# A helical minibinder against type-4 uracil-DNA glycosylase

The starting design was a 66-residue minibinder that laid two helices against a largely helical surface of type-4 uracil-DNA glycosylase, a repair enzyme that removes uracil from DNA.

Target sequence: MQSGAADALAVVHEHILVCTACPLHARRTQAVPGIGPATARIMAVGEGPGENEDRVGKPFVGAAGNVLTKLLESIGLRREEIYITNVVKCRPPGNRDPEPAEMEACSSFLDAQIEIIRPDVILILGRHALARLLPGSGGITGLHGRRVVRGDRLYVPLYHPAAALYQASLMRTLEEDMLKVRGYLDEAEARRQAPAAAAPEPSGPALPAEPAARDQLSLF

Starting design: QSSEEEREKEKMRKRLRKVKKLTRDAIRMFERMAAESGGEEKRYNLETVREFKYFLRRAIRIYKSL

Predicted complex (target, then binder):
């Protein structure tokens, strides 16, 4: 798994770099796929590249990126140990919010990145990433710092680090939420080290025919 | 102007050829891993194959548009 994951992630990155599936490609300097190891246990997902990220080709390299780095360090994490990306991979002109159609057109890349990396914890940075990753779950104001379990993954919504640049009270909120993230990470690590519970054996007749592909594919 | 546009198209063609080759190589690798695995690991490998075939088709379409 681990050796194949790095190769698979590199392939996804190359496809992002050449993508023309939505209008954002027309005005980008370059796409910004993401950065970090394919073996990362933690993944941070923001909204989209800003001006600095578009120019450099790496996510979270501007002032908001410095805030993210400080938050990770505040709980003993090095930025190099996590995988960082955005819901859209191309800079919206003028740093506007990405439109729903743009997020939809870009969605298969984020899905592939998550499936390849299989992180224990995903930090959801801001309301657009929240809407993409946990649709219908409510707003960031009510969910920040709380854990949301989906299968083997733990999602933690956080205010976007850029918000702390404009409001010092949000920096304190982010720092407090990161302490909660530390606890969730410790729980996830304990779960990985615990012996697996015995899975119940299937006891019924043969599984039904495969679900119609339309039903499952329509969720993408 | 026209010469610069054709140079940029050729740079993109070269990159797309590399992307298509890398994608085909990865598909073959994951197909082998799927054949050698069972259960949930096989399911993950086959899903990666399906995703990469989808991405390959998109890269081919872009290549043909140049």
């Amino acid at each position: 798994m681990q050796s194949g994951a790095a190769d698979a992630l590199a392939v996804v990155h190359e496809h992002i770099l050449v993508c023309t599936a939505c209008p954002l490609h027309a005005r980008r300097t370059q796409a910004v796929p993401g950065i970090g190891p394919a073996t990362a246990r933690i993944m941070a997902v923001g909204e989209g590249p800003g001006e600095n990220e578009d120019r450099v080709g790496k996510p979270f390299v501007g002032a908001a990126g410095n805030v993210l780095t400080k938050l990770l360090e505040s709980i003993g994490l090095r930025r190099e140990e996590i995988y960082i990306t955005n819901v859209v991979k191309c800079r919206p002109p003028g740093n506007r919010d990405p439109e729903p159609a743009e997020m939809e057109a870009c969605s298969s890349f984020l899905d592939a990145q998550i499936e390849i990396i299989r992180p224990d914890v995903i930090l959801i940075l801001g309301r657009h990433a929240l809407a993409r990753l946990l649709p219908g779950s409510g707003g960031i104001t009510g969910l920040h710092g709380r854990r949301v379990v989906r299968g083997d993954r733990l999602y933690v919504p956080l205010y976007h680090p850029a918000a702390a640049l404009y409001q010092a009270s949000l920096m304190r909120t982010l720092e407090e939420d990161m302490l909660k993230v530390r606890g969730y990470l410790d729980e996830a690590e304990a779960r990985r080290q615990a012996p697996a519970a015995a899975a119940p054996e299937p006891s019924g007749p043969a599984l039904p025919a495969e679900p119609a592909a339309r039903d499952q594919l329509s969720l993408f | 102007q026209s010469s610069e546009e054709e140079r940029e198209k050729e740079k993109m063609r070269k990159r797309l050829r590399k992307v298509k080759k890398l994608t085909r190589d990865a598909i073959r690798m994951f197909e082998r891993m799927a054949a050698e695995s069972g259960g949930e690991e096989k399911r993950y490998n086959l899903e990666t194959v399906r995703e990469f075939k989808y991405f390959l088709r998109r890269a081919i379409r872009i290549y043909k548009s140049l």

On the binder's first helix, Met12, Arg15, Leu16 and Val19 gathered around target Val18, and Arg15 formed a salt bridge with target Glu14. Farther along, Thr23 hydrogen-bonded to target His15. The second helix brought Tyr44, Glu51, Phe55 and Arg58 against the target stretch from Ser108 to Arg118, while binder Phe52 rested on target Ala8, Val11 and Val12.

All structures and binding effects described here were computed, not measured. Each variant was compared with the parent sequence, meaning the best design up to that point.

## The second helix, from position 44 to position 55

The Y44W substitution enlarged binder Tyr44, whose ring lay against Arg118 in a target loop. The variant ranked level with the parent sequence and was not carried forward. Tryptophan kept the arginine contact, which suggested that either aromatic face could serve and that the larger ring added little.

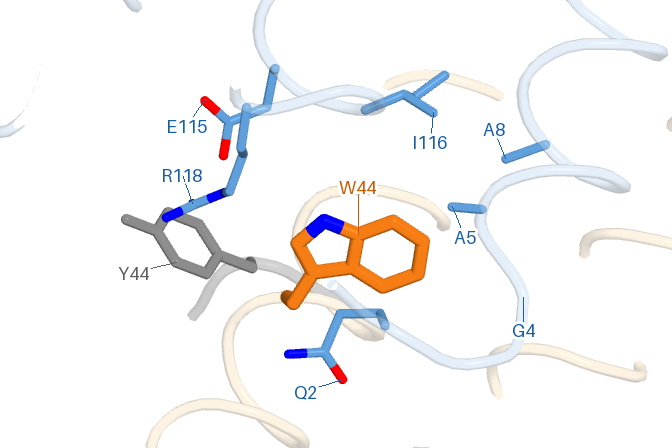
Y44W near target Glu115, Ile116 and Arg118, with the old side chain in gray, the new one in orange and target residues in blue. Each close-up shows one of several predicted models, with close polar atoms joined by dashes; only those that persist from model to model count as bonds in the text.

F55N put a polar amide in place of binder Phe55, which touched His15 on one target helix and Ser108, Phe109 and Ala112 on another. This substitution was predicted to destabilize the complex greatly and was rejected. The variant could not be placed reliably on the target, so its contacts were unknown. Asparagine probably offered too little nonpolar surface to bridge the two helices.

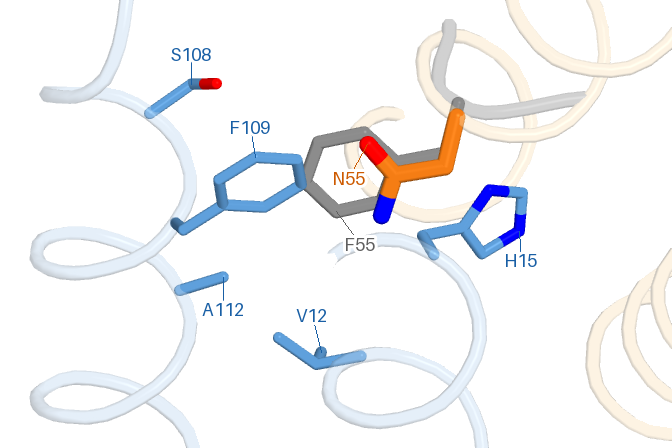
F55N, with the variant laid onto the earlier design's pose, beside target His15, Ser108, Phe109 and Ala112.

F55S exchanged the same bridging ring for serine. The variant was a far poorer predicted binder, and Phe55 stayed. Again no dependable binding arrangement emerged. A plausible reason was that so short and polar a side chain left the surface around target Phe109 and Ala112 uncovered.

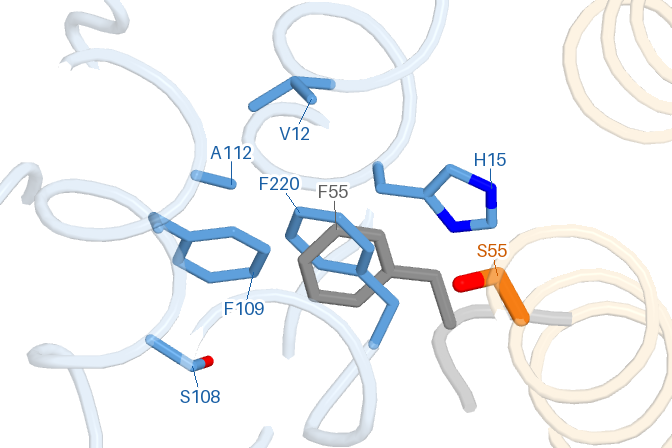
F55S among target Val12, His15, Ser108, Phe109 and Ala112.

In F55L, leucine took the place of the phenyl ring between the two target helices. By the score it was neither superior nor inferior, and the parent sequence was retained. Leu55 still reached target His15 and Phe109, though no longer Ser108 or Ala112. Set beside asparagine and serine, it implied that the site favored hydrophobic bulk without requiring aromaticity.

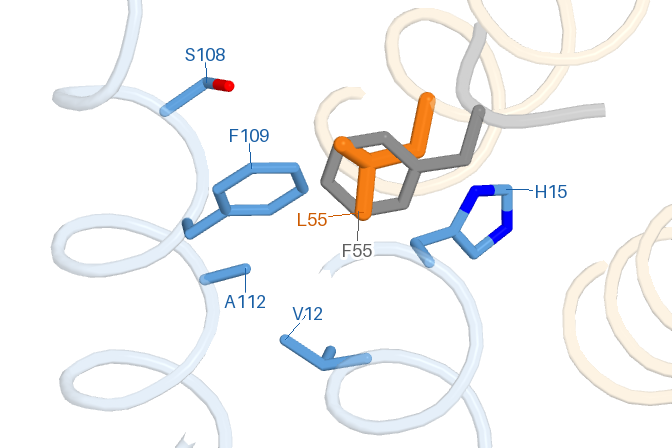
F55L with target Val12, His15, Ser108, Phe109 and Ala112.

## The target loop around Thr20

I62H altered a residue near the end of the second helix, where binder Ile62 only grazed target Val18, Cys19 and Thr20. The variant ranked far better and became the parent sequence. His62 lay against Thr20 and formed a hydrogen bond with it. An imidazole can donate or accept such a bond, whereas an isoleucine side chain can do neither, and this likely suited the polar loop residue.

Contacts also changed elsewhere. Binder Arg15 gave up its salt bridge to target Glu14 and traded its packing against target Leu17 for a hydrogen bond to that residue's backbone, while binder Met33 reached target Ser3. The gain therefore may not have come from the Thr20 bond alone.

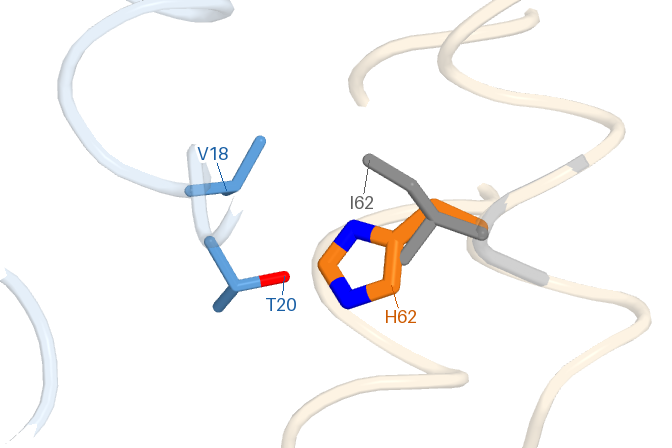
I62H, with the old binder laid onto the new pose, beside target Val18 and Thr20.

## The middle of the second helix

L46I moved the side-chain branch point of binder Leu46, which had no lasting contact with the target. Predicted binding was essentially unchanged, so leucine remained. Isoleucine found no partner either, as might be expected of a conservative exchange away from the interface.

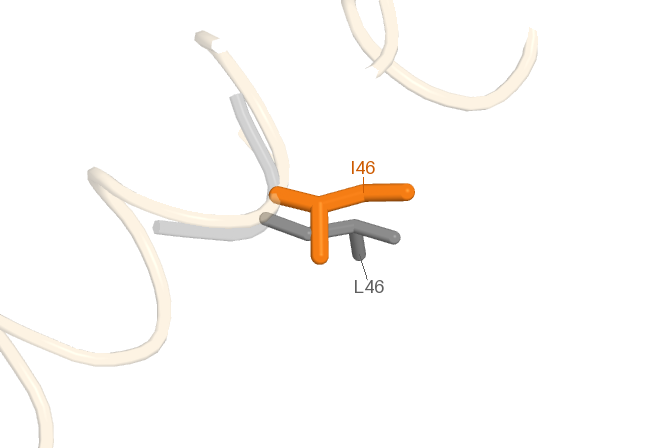
L46I on the binder, with no target residue close enough to be drawn.

E51I removed the charge of binder Glu51, which lay against target Ala112 and Glu115, close to the latter's negative charge. The substitution was predicted to stabilize the complex and joined His62 in the parent sequence. Ile51 touched the same target residues, probably keeping useful packing while relieving the repulsion between carboxylates.

Beyond that site, binder Leu22 gained contact with target Val11 and Glu14, and binder Tyr44 hydrogen-bonded to the backbone of target Ile116. Binder Met33 lost target Ser3, and binder Phe52 lost target Val12 and Ile116.

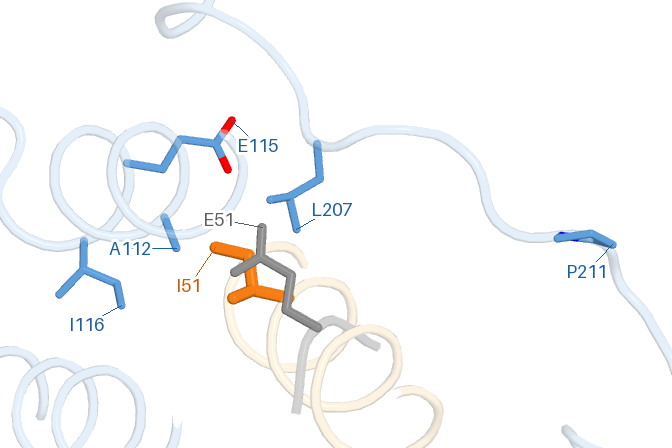
E51I facing target Ala112, Glu115 and Ile116.

F55S was then made in this new parent sequence, where binder Phe55 still contacted target His15, Ser108, Phe109 and Ala112. The variant was inferior by the score and was dropped. Ser55 retained only His15, and the binder shifted: its Tyr54 left target Ser108, while its Met33 and Phe52 regained target Ser3 and Val12, respectively. Lost hydrophobic bulk was again the likely cause. The penalty was milder than before, perhaps because His62 and Ile51 together helped to hold the binder in place.

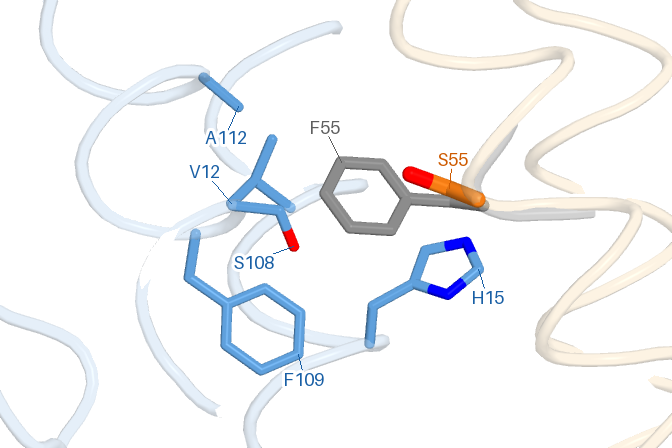
F55S beside target Val12, His15, Ser108, Phe109 and Ala112.

## The target's C-terminal tail

R50K changed binder Arg50, which leaned on Leu207 in the target's tail, while preserving its positive charge. The ranking hardly moved, and arginine was kept. Lysine made no persistent target contact, so the Leu207 interaction appeared to be worth little.

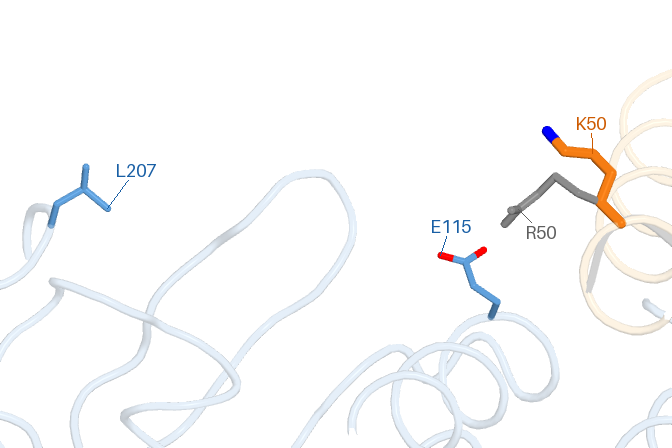
R50K near target Glu115 and Leu207.

R57Y introduced an aromatic ring at binder Arg57, which hydrogen-bonded to target Gln216 and rested against Leu219. The variant was a comparable predicted binder and was not adopted. Tyr57 lacked the hydrogen bond and merely brushed Leu219. A polar bond exposed to water often yields little net benefit, which may have been the case here.

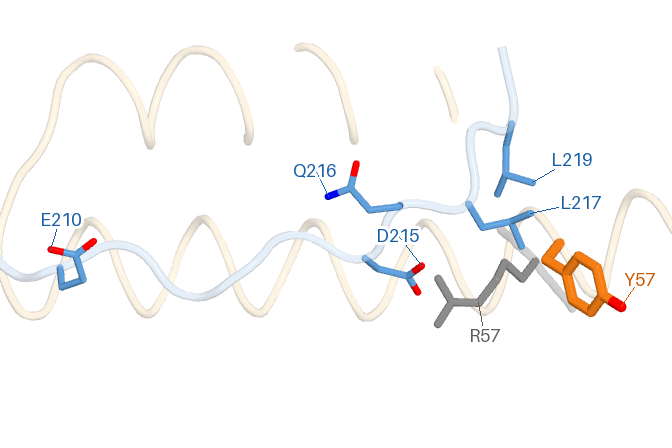
R57Y alongside target Asp215, Gln216, Leu217 and Leu219.

R61H placed histidine at binder Arg61, a residue with no regular partner on the target. It was predicted neither to boost nor to diminish binding, and the parent sequence stood. His61 made only glancing contact with target Leu217. Unlike its neighbor His62, it gained no hydrogen bond, suggesting that the value of histidine depended on having a partner within reach.

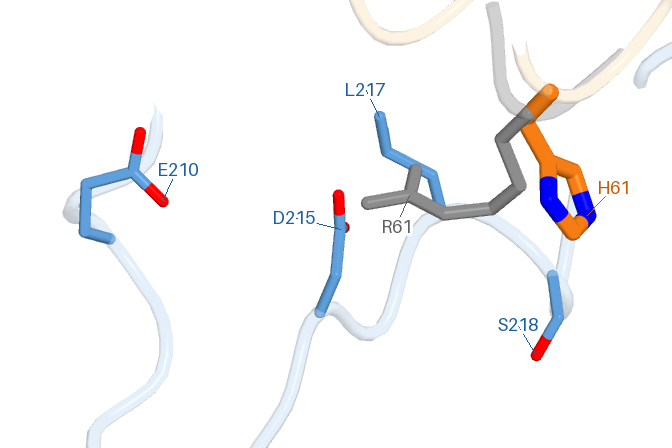
R61H near target Glu210, Asp215, Leu217 and Ser218.

I60K gave a charged side chain to binder Ile60, which sat against target Leu219. This variant ranked about the same as the parent sequence and was set aside. Lys60 did not maintain the contact, so this nonpolar pairing was apparently dispensable.

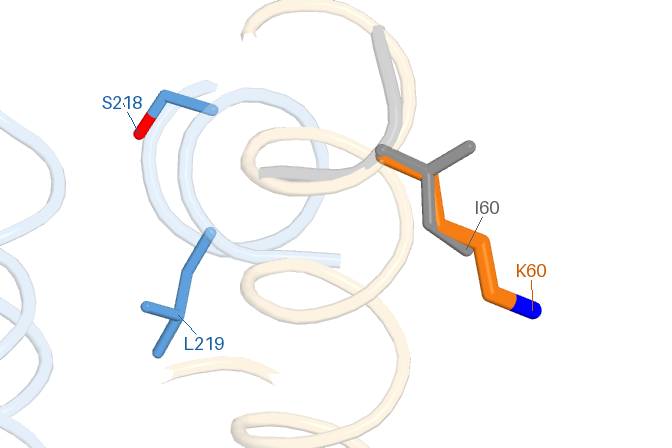
I60K beside target Ser218 and Leu219.

I60V kept the position hydrophobic but shortened the side chain that met target Leu219. The predicted stability of the complex held steady, and Ile60 remained. Valine also failed to keep hold of the target. Two chemically different replacements thus pointed to the same inference, that position 60 contributed little.

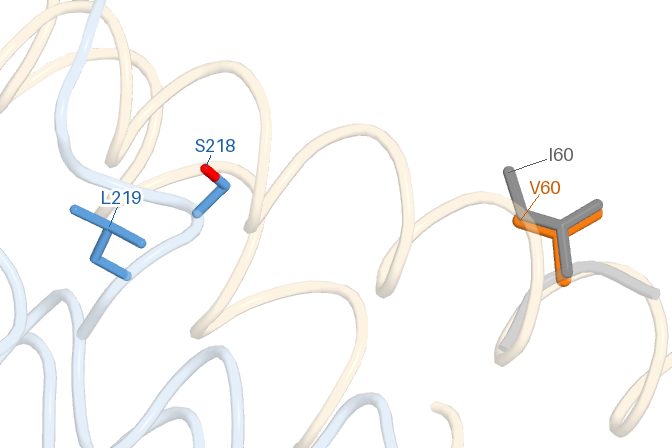
I60V beside target Ser218 and Leu219.

## The first helix and the rim of the interface

F30P put proline into the first helix at binder Phe30, whose ring covered target Gly4 and Ala8. The variant was roughly equivalent by the score and was not carried forward. Pro30 had no sustained target contact, and binder Met29 lost its contact with target Asp7. These losses did not explain the neutral result. Because proline lacks a backbone amide hydrogen and commonly disrupts helices, its tolerance here deserved caution.

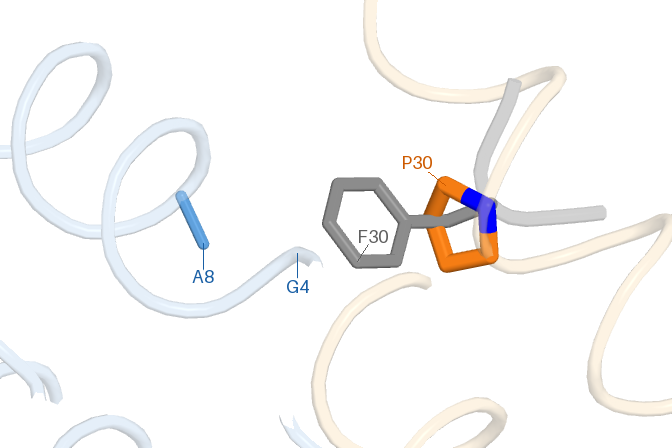
F30P opposite target Gly4 and Ala8.

R24E reversed the charge of binder Arg24, a first-helix residue that hydrogen-bonded to the backbone of target Leu219. No appreciable change in binding was predicted, and arginine stayed. Glu24 engaged nothing consistently, another sign that individual contacts with the possibly flexible tail mattered little.

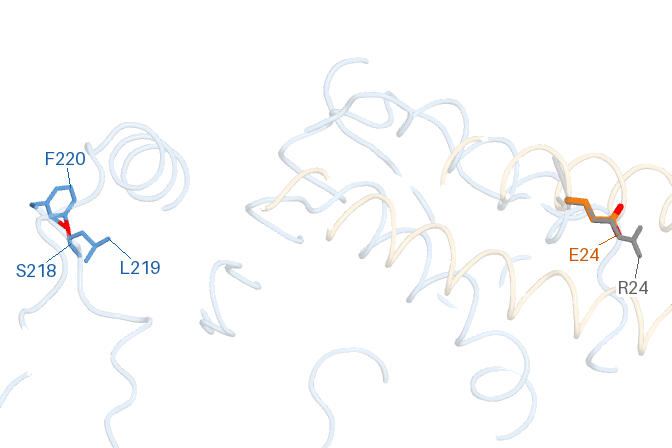
R24E near target Ser218, Leu219 and Phe220.

R43T substituted a small, neutral residue for binder Arg43, which lay early in the second helix without a stable target contact. The variant ranked alongside the parent sequence, which was kept. Thr43 likewise stayed clear of the target, so neither length nor charge seemed important there.

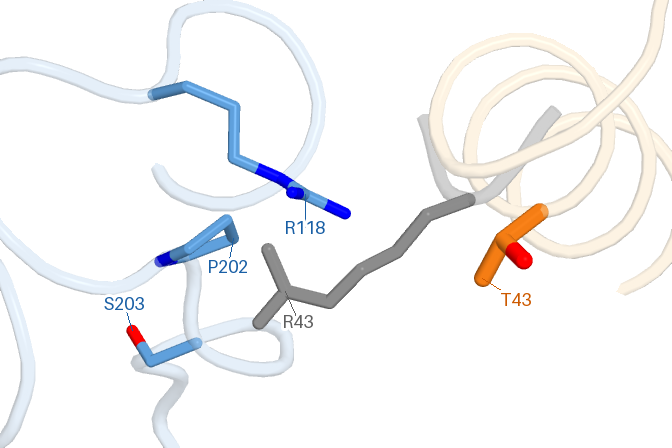
R43T with target Arg118, Pro202 and Ser203.

## The interface as a whole

The best design carried E51I/I62H. It ranked far better than the starting design, and its interface was predicted with confidence.

Final design: QSSEEEREKEKMRKRLRKVKKLTRDAIRMFERMAAESGGEEKRYNLETVRIFKYFLRRAIRHYKSL

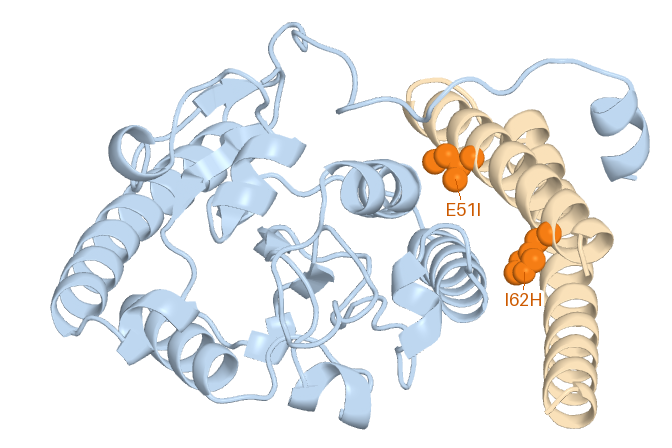
The whole final complex, with the target in pale blue, the binder in pale orange and the side chains that differ from the start as orange spheres.

The predictions favored a binder anchored along one face of its second helix, at positions 51, 55 and 62. Position 55 called for a sizable hydrophobic side chain, phenylalanine or leucine, against target His15 and Phe109. Position 51 did better with nonpolar isoleucine beside target Ala112 and Glu115. Position 62 did much better with histidine, which could both touch and hydrogen-bond to target Thr20.

Either aromatic residue tried at binder position 44 served against target Arg118. The first helix's contacts with target Val11, His15 and Val18 persisted in the final model, but their importance went untested. Single substitutions facing the target's tail or lying off the interface offered no predicted gain. What the predictions disfavored was a small polar residue at binder position 55, an acidic residue at 51 next to target Glu115, and a nonpolar side chain at 62 that scarcely reached the target's Thr20 loop.